# Fitting a two-helix minibinder to TrmB

How do you hold on to a surface that is part polar and part greasy? Our site on the sugar-specific transcriptional regulator TrmB places an aspartate, asparagines and exposed backbone beside a tyrosine, an alanine and cysteines. A binder has to cover the nonpolar parts while replacing the hydrogen bonds that the polar parts make with water.

Here is the target: MRKVDMAAVEADVWNCLNIGKEKAVSRSYISACTGCEDRTVREAIERLRKEKAILTCTDGKGYYIAPENEEGSRAAIEWVTGQNRRAESIRASCRGAQKLISRIQQMEMDT

And here is our starting binder, 66 residues long: QSFEEVKKEFKKAMKGFRILRRLLSAMAKSGLITEEELREYYQELNEVAFKVYNEFQKIKREAKKQ

The two are predicted to dock like this:
């Protein structure tokens, strides 16, 4: 495609995913299924995840739809917990730079 | 038959699976099949598509050993 219709890509990506961890598929497979580049597939998954429970295997390489049962709920909790932990780590990594910003800002006020 | 010829047919097959998934989606939207039937058809179709993809990946890896 010369132009990317993200709504159409999202539909194609969603339709090639399977329910259940055992049927997880790689991004390379999703790219082959949709005919889309990896970057486009990643963007589509990001957009879909705002409304759909698309989880990854523990090795981070396979995508699947969480089943609508207790097993799927437990997997979603684990996935969300991991995502929250990553968000906290990102925030923590800002602290050093923030201290620098504060030091320079204070120096400018003292001069 | 060269690897490039197999690769070309593989891409056609994957496109064919994509078209079939779109057809099934349209049938469900039109009420011709239920959401449960759509889910079952996707499962069968995607299982075959995944097997085809994996067989091609084996052929691709073997071609790179040359």
């Amino acid at each position: 495609m010369r132009k990317v219709d993200m709504a159409a890509v999202e539909a194609d990506v969603w339709n090639c995913l399977n329910i259940g961890k055992e049927k997880a598929v790689s991004r390379s497979y999703i790219s082959a299924c949709t005919g889309c580049e990896d970057r486009t597939v990643r963007e589509a998954i990001e957009r879909l995840r705002k409304e759909k429970a698309i989880l990854t295997c523990t090795d981070g390489k396979g995508y699947y739809i969480a089943p609508e049962n207790e097993e799927g709920s437990r997997a979603a909790i684990e996935w969300v917990t991991g995502q929250n932990r990553r968000a906290e780590s990102i925030r923590a990594s800002c602290r050093g730079a923030q201290k620098l910003i504060s030091r320079i800002q204070q120096m400018e006020m003292d001069t | 038959q060269s690897f490039e010829e197999v690769k070309k047919e593989f891409k056609k097959a994957m496109k064919g699976f994509r078209i079939l998934r779109r057809l099934l989606s349209a049938m469900a939207k039109s009420g011709l099949i239920t959401e449960e039937e759509l889910r079952e058809y996707y499962q069968e179709l995607n299982e075959v598509a995944f097997k085809v993809y994996n067989e091609f990946q084996k052929i691709k890896r073997e071609a790179k050993k040359q």

The structures and binding effects we will discuss all come from computation, and none has been measured.

At the start, the binder's first helix lies against the target's Asp12, Asn15, Cys16 and the stretch from Ala32 to Thr34. Its second helix runs from the target's Asn15, Asn18 and Ile19 across to Tyr29 and Ala32. Every mutation is in the binder, and we compare each mutant with the parent sequence, meaning the best design so far.

## S25Q, A49V and Y53D

With these three mutations together, computed binding drops sharply. In the parent, Tyr53 covers the target's Ser28, Tyr29 and Ala32 and hydrogen-bonds to the Tyr29 backbone, while Ser25 and Ala49 only graze the target. The mutant has no reliably placed complex. Replacing a packed ring with a short carboxylate is a plausible cause, but we cannot separate it from the other changes.

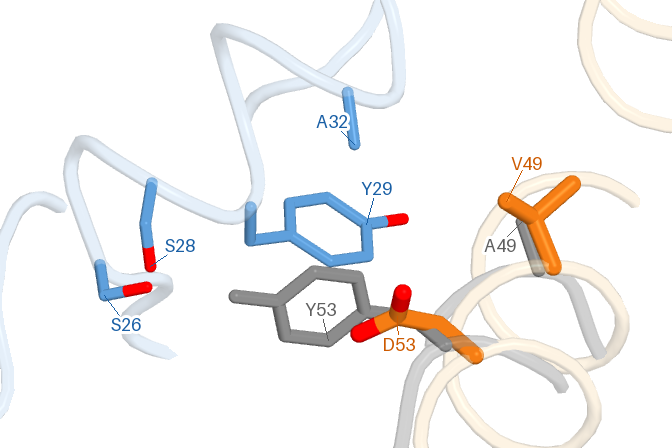
Y53D and A49V beside the target's Ser28, Tyr29 and Ala32, with old side chains gray, new ones orange and target residues blue. These views use one predicted model apiece and draw its polar contacts as dashes; the text counts only contacts that most of the models share.

## F3Y

F3Y leaves computed binding about where it was. Neither ring makes lasting contact with the target from this spot on the first helix, so the added hydroxyl probably has nothing to offer.

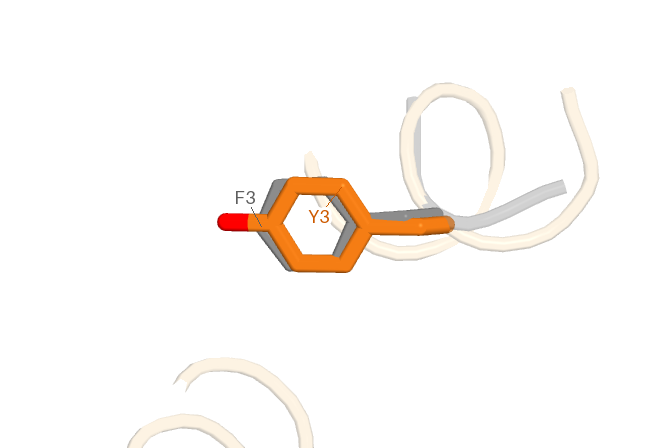
F3Y, with no target residue near enough to draw.

## R18K

For R18K, the prediction is essentially unchanged. The binder's Arg18 rests on the target's Asp12 and Thr34 and hydrogen-bonds to the backbone of Cys33 and Thr34. Lysine keeps the packing and the Thr34 bond, although the binder's Phe10 slips off the target's Ala32. Another long, positive side chain seems an adequate substitute.

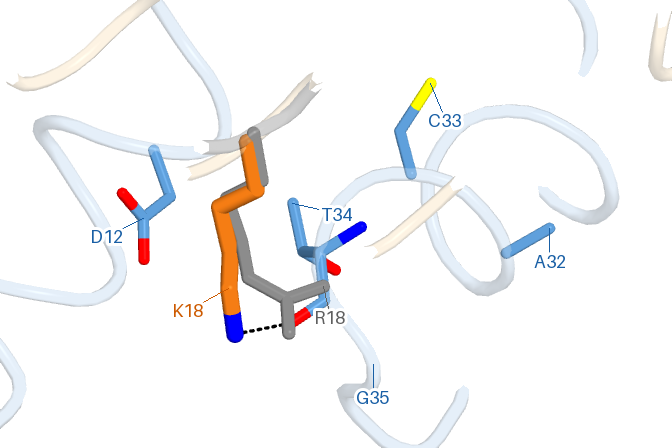
R18K near the target's Asp12, Cys33 and Thr34.

## S25V

S25V gives a predicted loss. Valine, like serine, merely brushes the target's Asn15. Elsewhere, the binder's Arg21 and Asn46 stop packing against the target's Cys16, and its Arg39 leaves Ile19. The branched side chain may shift how the helices sit.

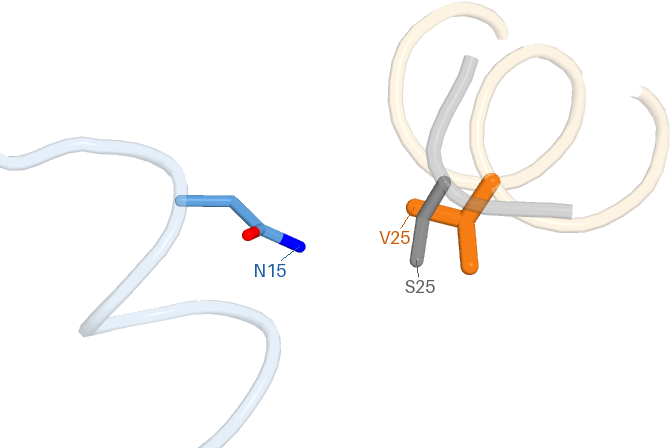
S25V next to the target's Asn15.

## R18Q

Computed binding falls steeply with R18Q. Glutamine touches and hydrogen-bonds to the target's Asp12, but gives up Thr34 and the backbone bonds. Compare lysine, which was tolerated. Reach and positive charge probably both matter here, between an acidic side chain and the exposed carbonyls at the end of a target helix.

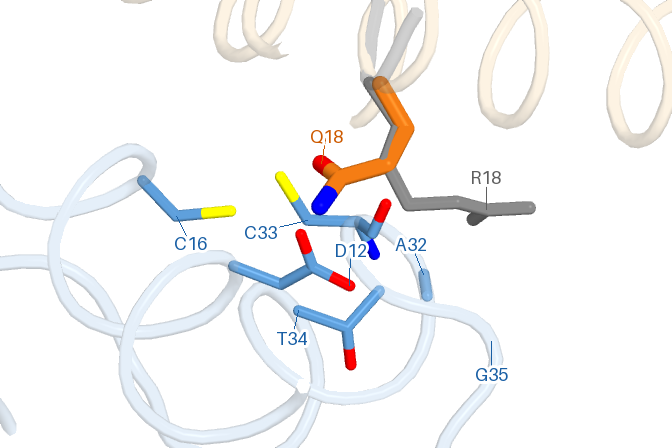
R18Q among the target's Asp12, Cys33 and Thr34.

## S25V, Y42L and Y53F

This combination brings a predicted gain and becomes the parent sequence. Val25 still only brushes the target's Asn15. Leu42 packs against that asparagine without tyrosine's hydrogen bond, and Phe53 covers the target's Ser28, Tyr29 and Ala32 without the bond to Tyr29.

Elsewhere, the binder's Arg39 finds the target's Leu17 backbone, and its Gln43 touches Asn18 and bonds to the Ile19 backbone. The binder's Arg18 loses its Asp12 contact and Thr34 bond. Since S25V alone was unfavorable, the benefit presumably comes from one or both tyrosine replacements, or from the combination.

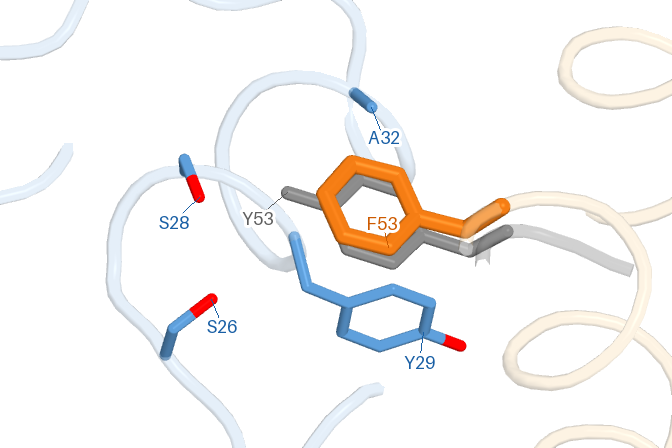
Y53F against the target's Ser28, Tyr29 and Ala32.

## V6I

V6I makes no appreciable difference to computed binding. Both side chains lack a steady target contact, so the extra carbon adds nothing evident to the interface.

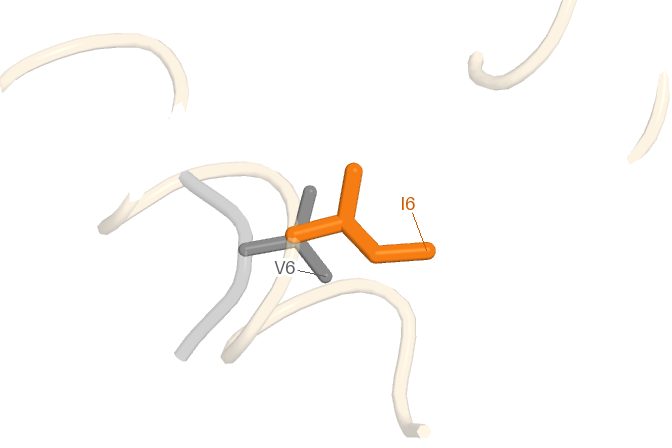
V6I, with no target residue close enough to show.

## R18F, N46D and A49D

Here we get a large predicted loss. In the parent, Arg18 bonds to the target's Cys33 backbone, and Ala49 packs on its Tyr29. The binder's Asn46 hydrogen-bonds to the target's Asn18 and the backbone of Asn15 and Cys16. The mutant yields no trustworthy pose. Phenylalanine and aspartate side chains cannot donate those bonds, and a carboxylate is a poor neighbor for a ring face, so any of the three could contribute.

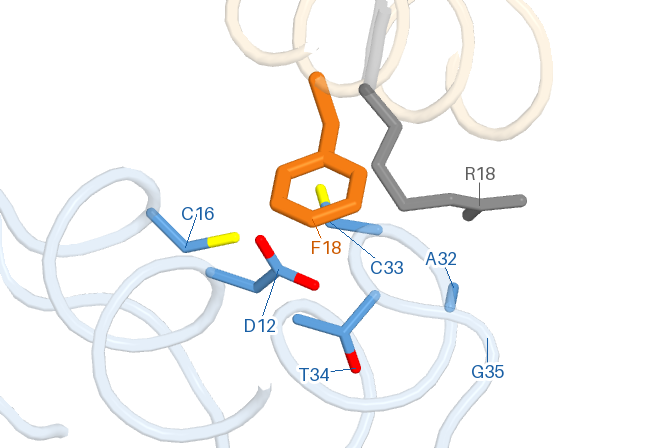
R18F near the target's Asp12, Cys33 and Thr34.

## R21P, R39I and A49E

Computed binding goes far down for this mutant, and its placement is uncertain. The parent's Arg21 packs on the target's Asn15 and Cys16 and bonds to the Cys33 backbone, while its Arg39 holds the Leu17–Ile19 loop. Proline may disrupt the first helix, isoleucine's side chain cannot hydrogen-bond, and glutamate brings charge to the target's Tyr29. We cannot say which matters most.

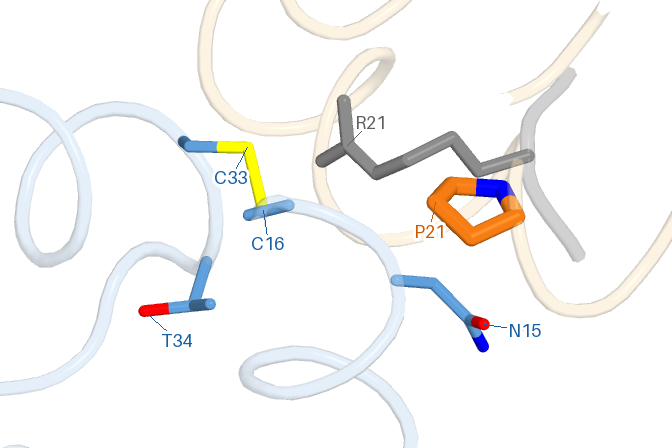
R21P, laid onto the parent's pose, near the target's Asn15, Cys16 and Cys33.

## R21Y, R39Y and N46S

The predicted loss from these mutations is large. Tyr21 packs on the target's Asn15 and Cys33 and bonds to Tyr29, but Tyr39 scarcely reaches Ile19. Ser46 keeps the bond to the target's Asn18 and loses those to the backbone. The binder's Leu42 and Gln43 also let go, although Arg18 recovers contacts. A weakened grip on the target's Asn15–Ile19 stretch is a reasonable explanation.

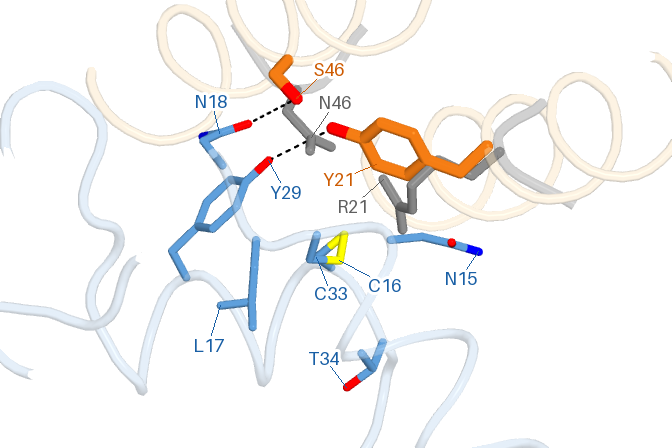
R21Y and N46S around the target's Asn15, Cys16, Asn18 and Tyr29.

## N46F

N46F takes computed binding down. The ring packs on the target's Asn18, Val25 and Tyr29, but asparagine's hydrogen bonds disappear, and the binder's Arg39 releases the loop. This single mutation suggests that added nonpolar contact does not repay the loss of a well-placed amide.

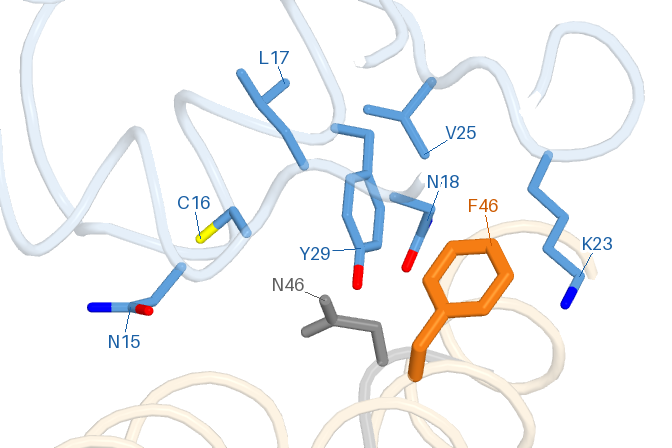
N46F among the target's Asn15, Asn18, Val25 and Tyr29.

## K64R

With K64R, computed binding holds roughly steady. Neither residue engages the target from the end of the second helix. The binder's Arg21 loses its bond to the target's Cys33 backbone, apparently at little cost.

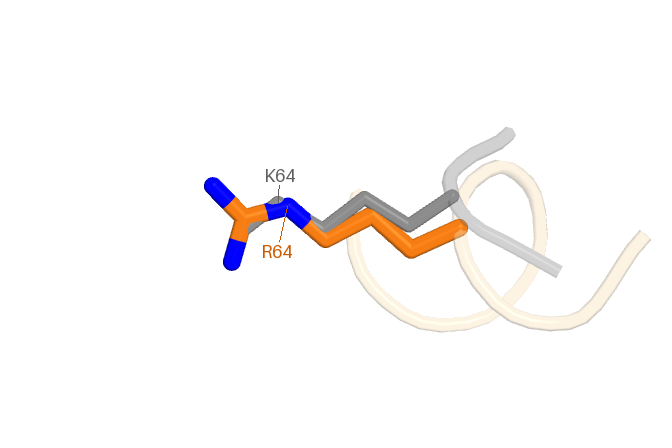
K64R, with no target residue within drawing range.

## R18M, Q43R and N46R

Together these produce a heavy predicted loss. Met18 packs on the target's Asp12, Cys33 and Thr34 but makes no hydrogen bond. Arg43 loses glutamine's hold on the loop. Arg46 still bonds to the target's Asn15 and Asn18, yet abandons Cys16, and the binder's Arg21 and Arg39 lose backbone bonds. With so much changing, no one mutation can be blamed.

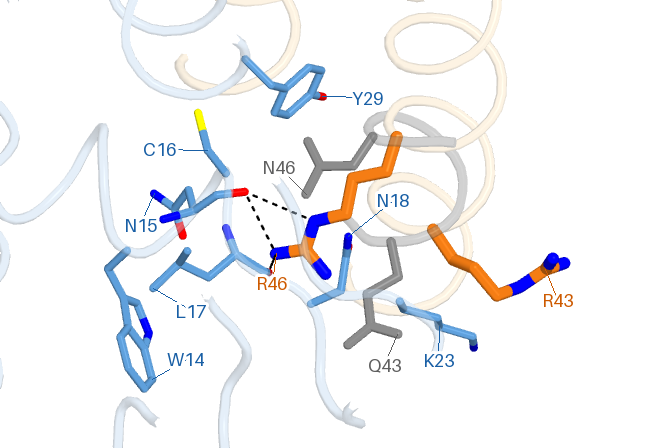
N46R and Q43R near the target's Asn15, Cys16 and Asn18.

## F53E

F53E sends computed binding sharply down. Glutamate bonds to the target's Ser28 and touches Tyr29, but no longer covers Ala32. Even a new salt bridge from the binder's Glu47 to the target's Lys23 fails to compensate. Recall the mutant containing Asp53: this patch appears to favor a ring over a carboxylate, which is costly to pull out of water.

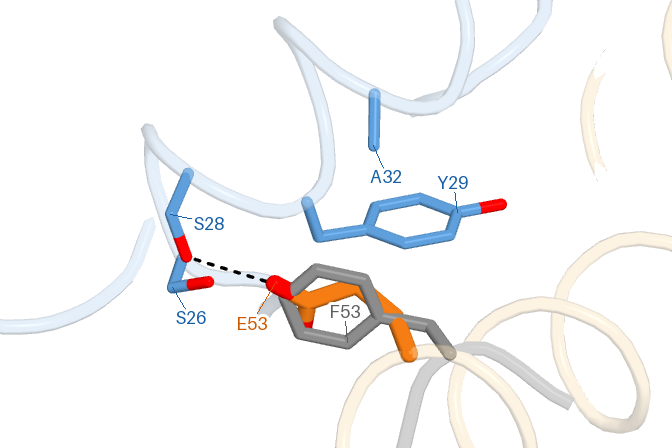
F53E facing the target's Ser28, Tyr29 and Ala32.

## F50Q

We see neither a clear predicted gain nor a loss for F50Q. Glutamine keeps phenylalanine's contact with the target's Tyr29, touches its Val25 and hydrogen-bonds to its Asn18. The polar bond may offset the missing ring. Phe50 stays in the parent.

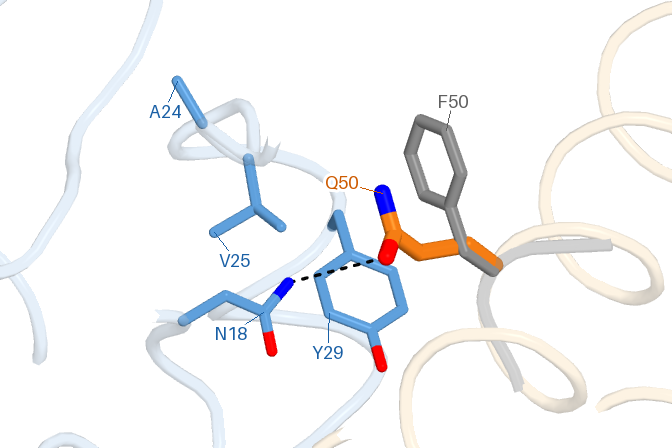
F50Q beside the target's Asn18, Val25 and Tyr29.

## R21K

Computed binding goes up with R21K, and we keep it. Lysine retains packing on the target's Asn15 but drops the Cys16 contact and Cys33 bond. Meanwhile, the binder's Arg18 regains its Asp12 contact and Thr34 bond, and the backbone of its Asn46 bonds to the target's Tyr29. A slimmer side chain may let its neighbors settle, though the contacts alone do not establish why.

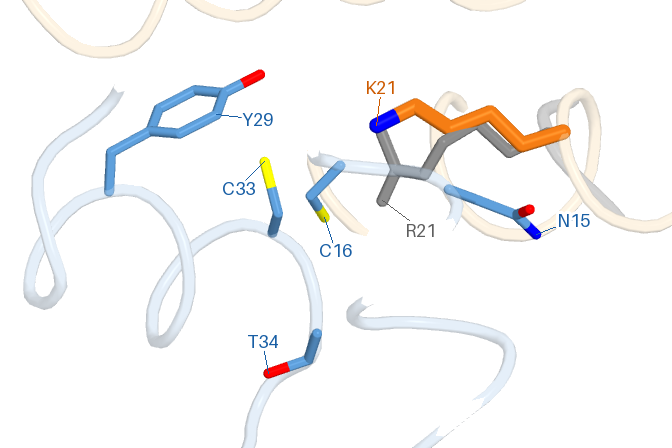
R21K near the target's Asn15, Cys16 and Cys33.

## The design with R21K, S25V, Y42L and Y53F

That mutant is our best overall, with a confidently modelled interface and computed binding far above the starting design's.

Its sequence is: QSFEEVKKEFKKAMKGFRILKRLLVAMAKSGLITEEELREYLQELNEVAFKVFNEFQKIKREAKKQ

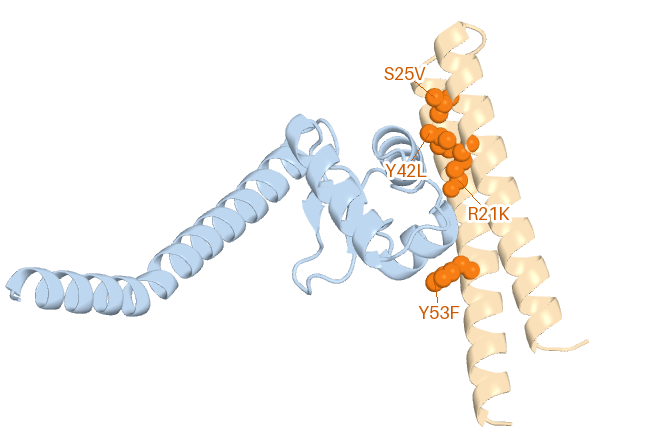
The final complex, with the target pale blue, the binder pale orange and the side chains changed from the start as orange spheres.

So what does this target want? The predictions favor a long, positive side chain at binder position 18, reaching the backbone around the target's Thr34, and asparagine at 46, bonding to the target's Asn15–Asn18 stretch. They favor an aromatic ring at 53 over the target's Tyr29 and Ala32, and lysine over arginine at 21.

Supporting contacts, none tested alone, come from the binder's Phe10 and Met14 on the target's Ala32, Arg22 paired with Asp12, Leu42 on Asn15, and Arg39 and Gln43 along the loop. Binder position 50 accepts phenylalanine or glutamine, and conservative changes away from the interface do little.

The predictions argue against glutamine at 18, phenylalanine at 46, a carboxylate at 53, and valine at 25 without its accompanying mutations. Acidic residues at 49 and proline at 21 also deserve caution, though we have seen them only alongside other changes.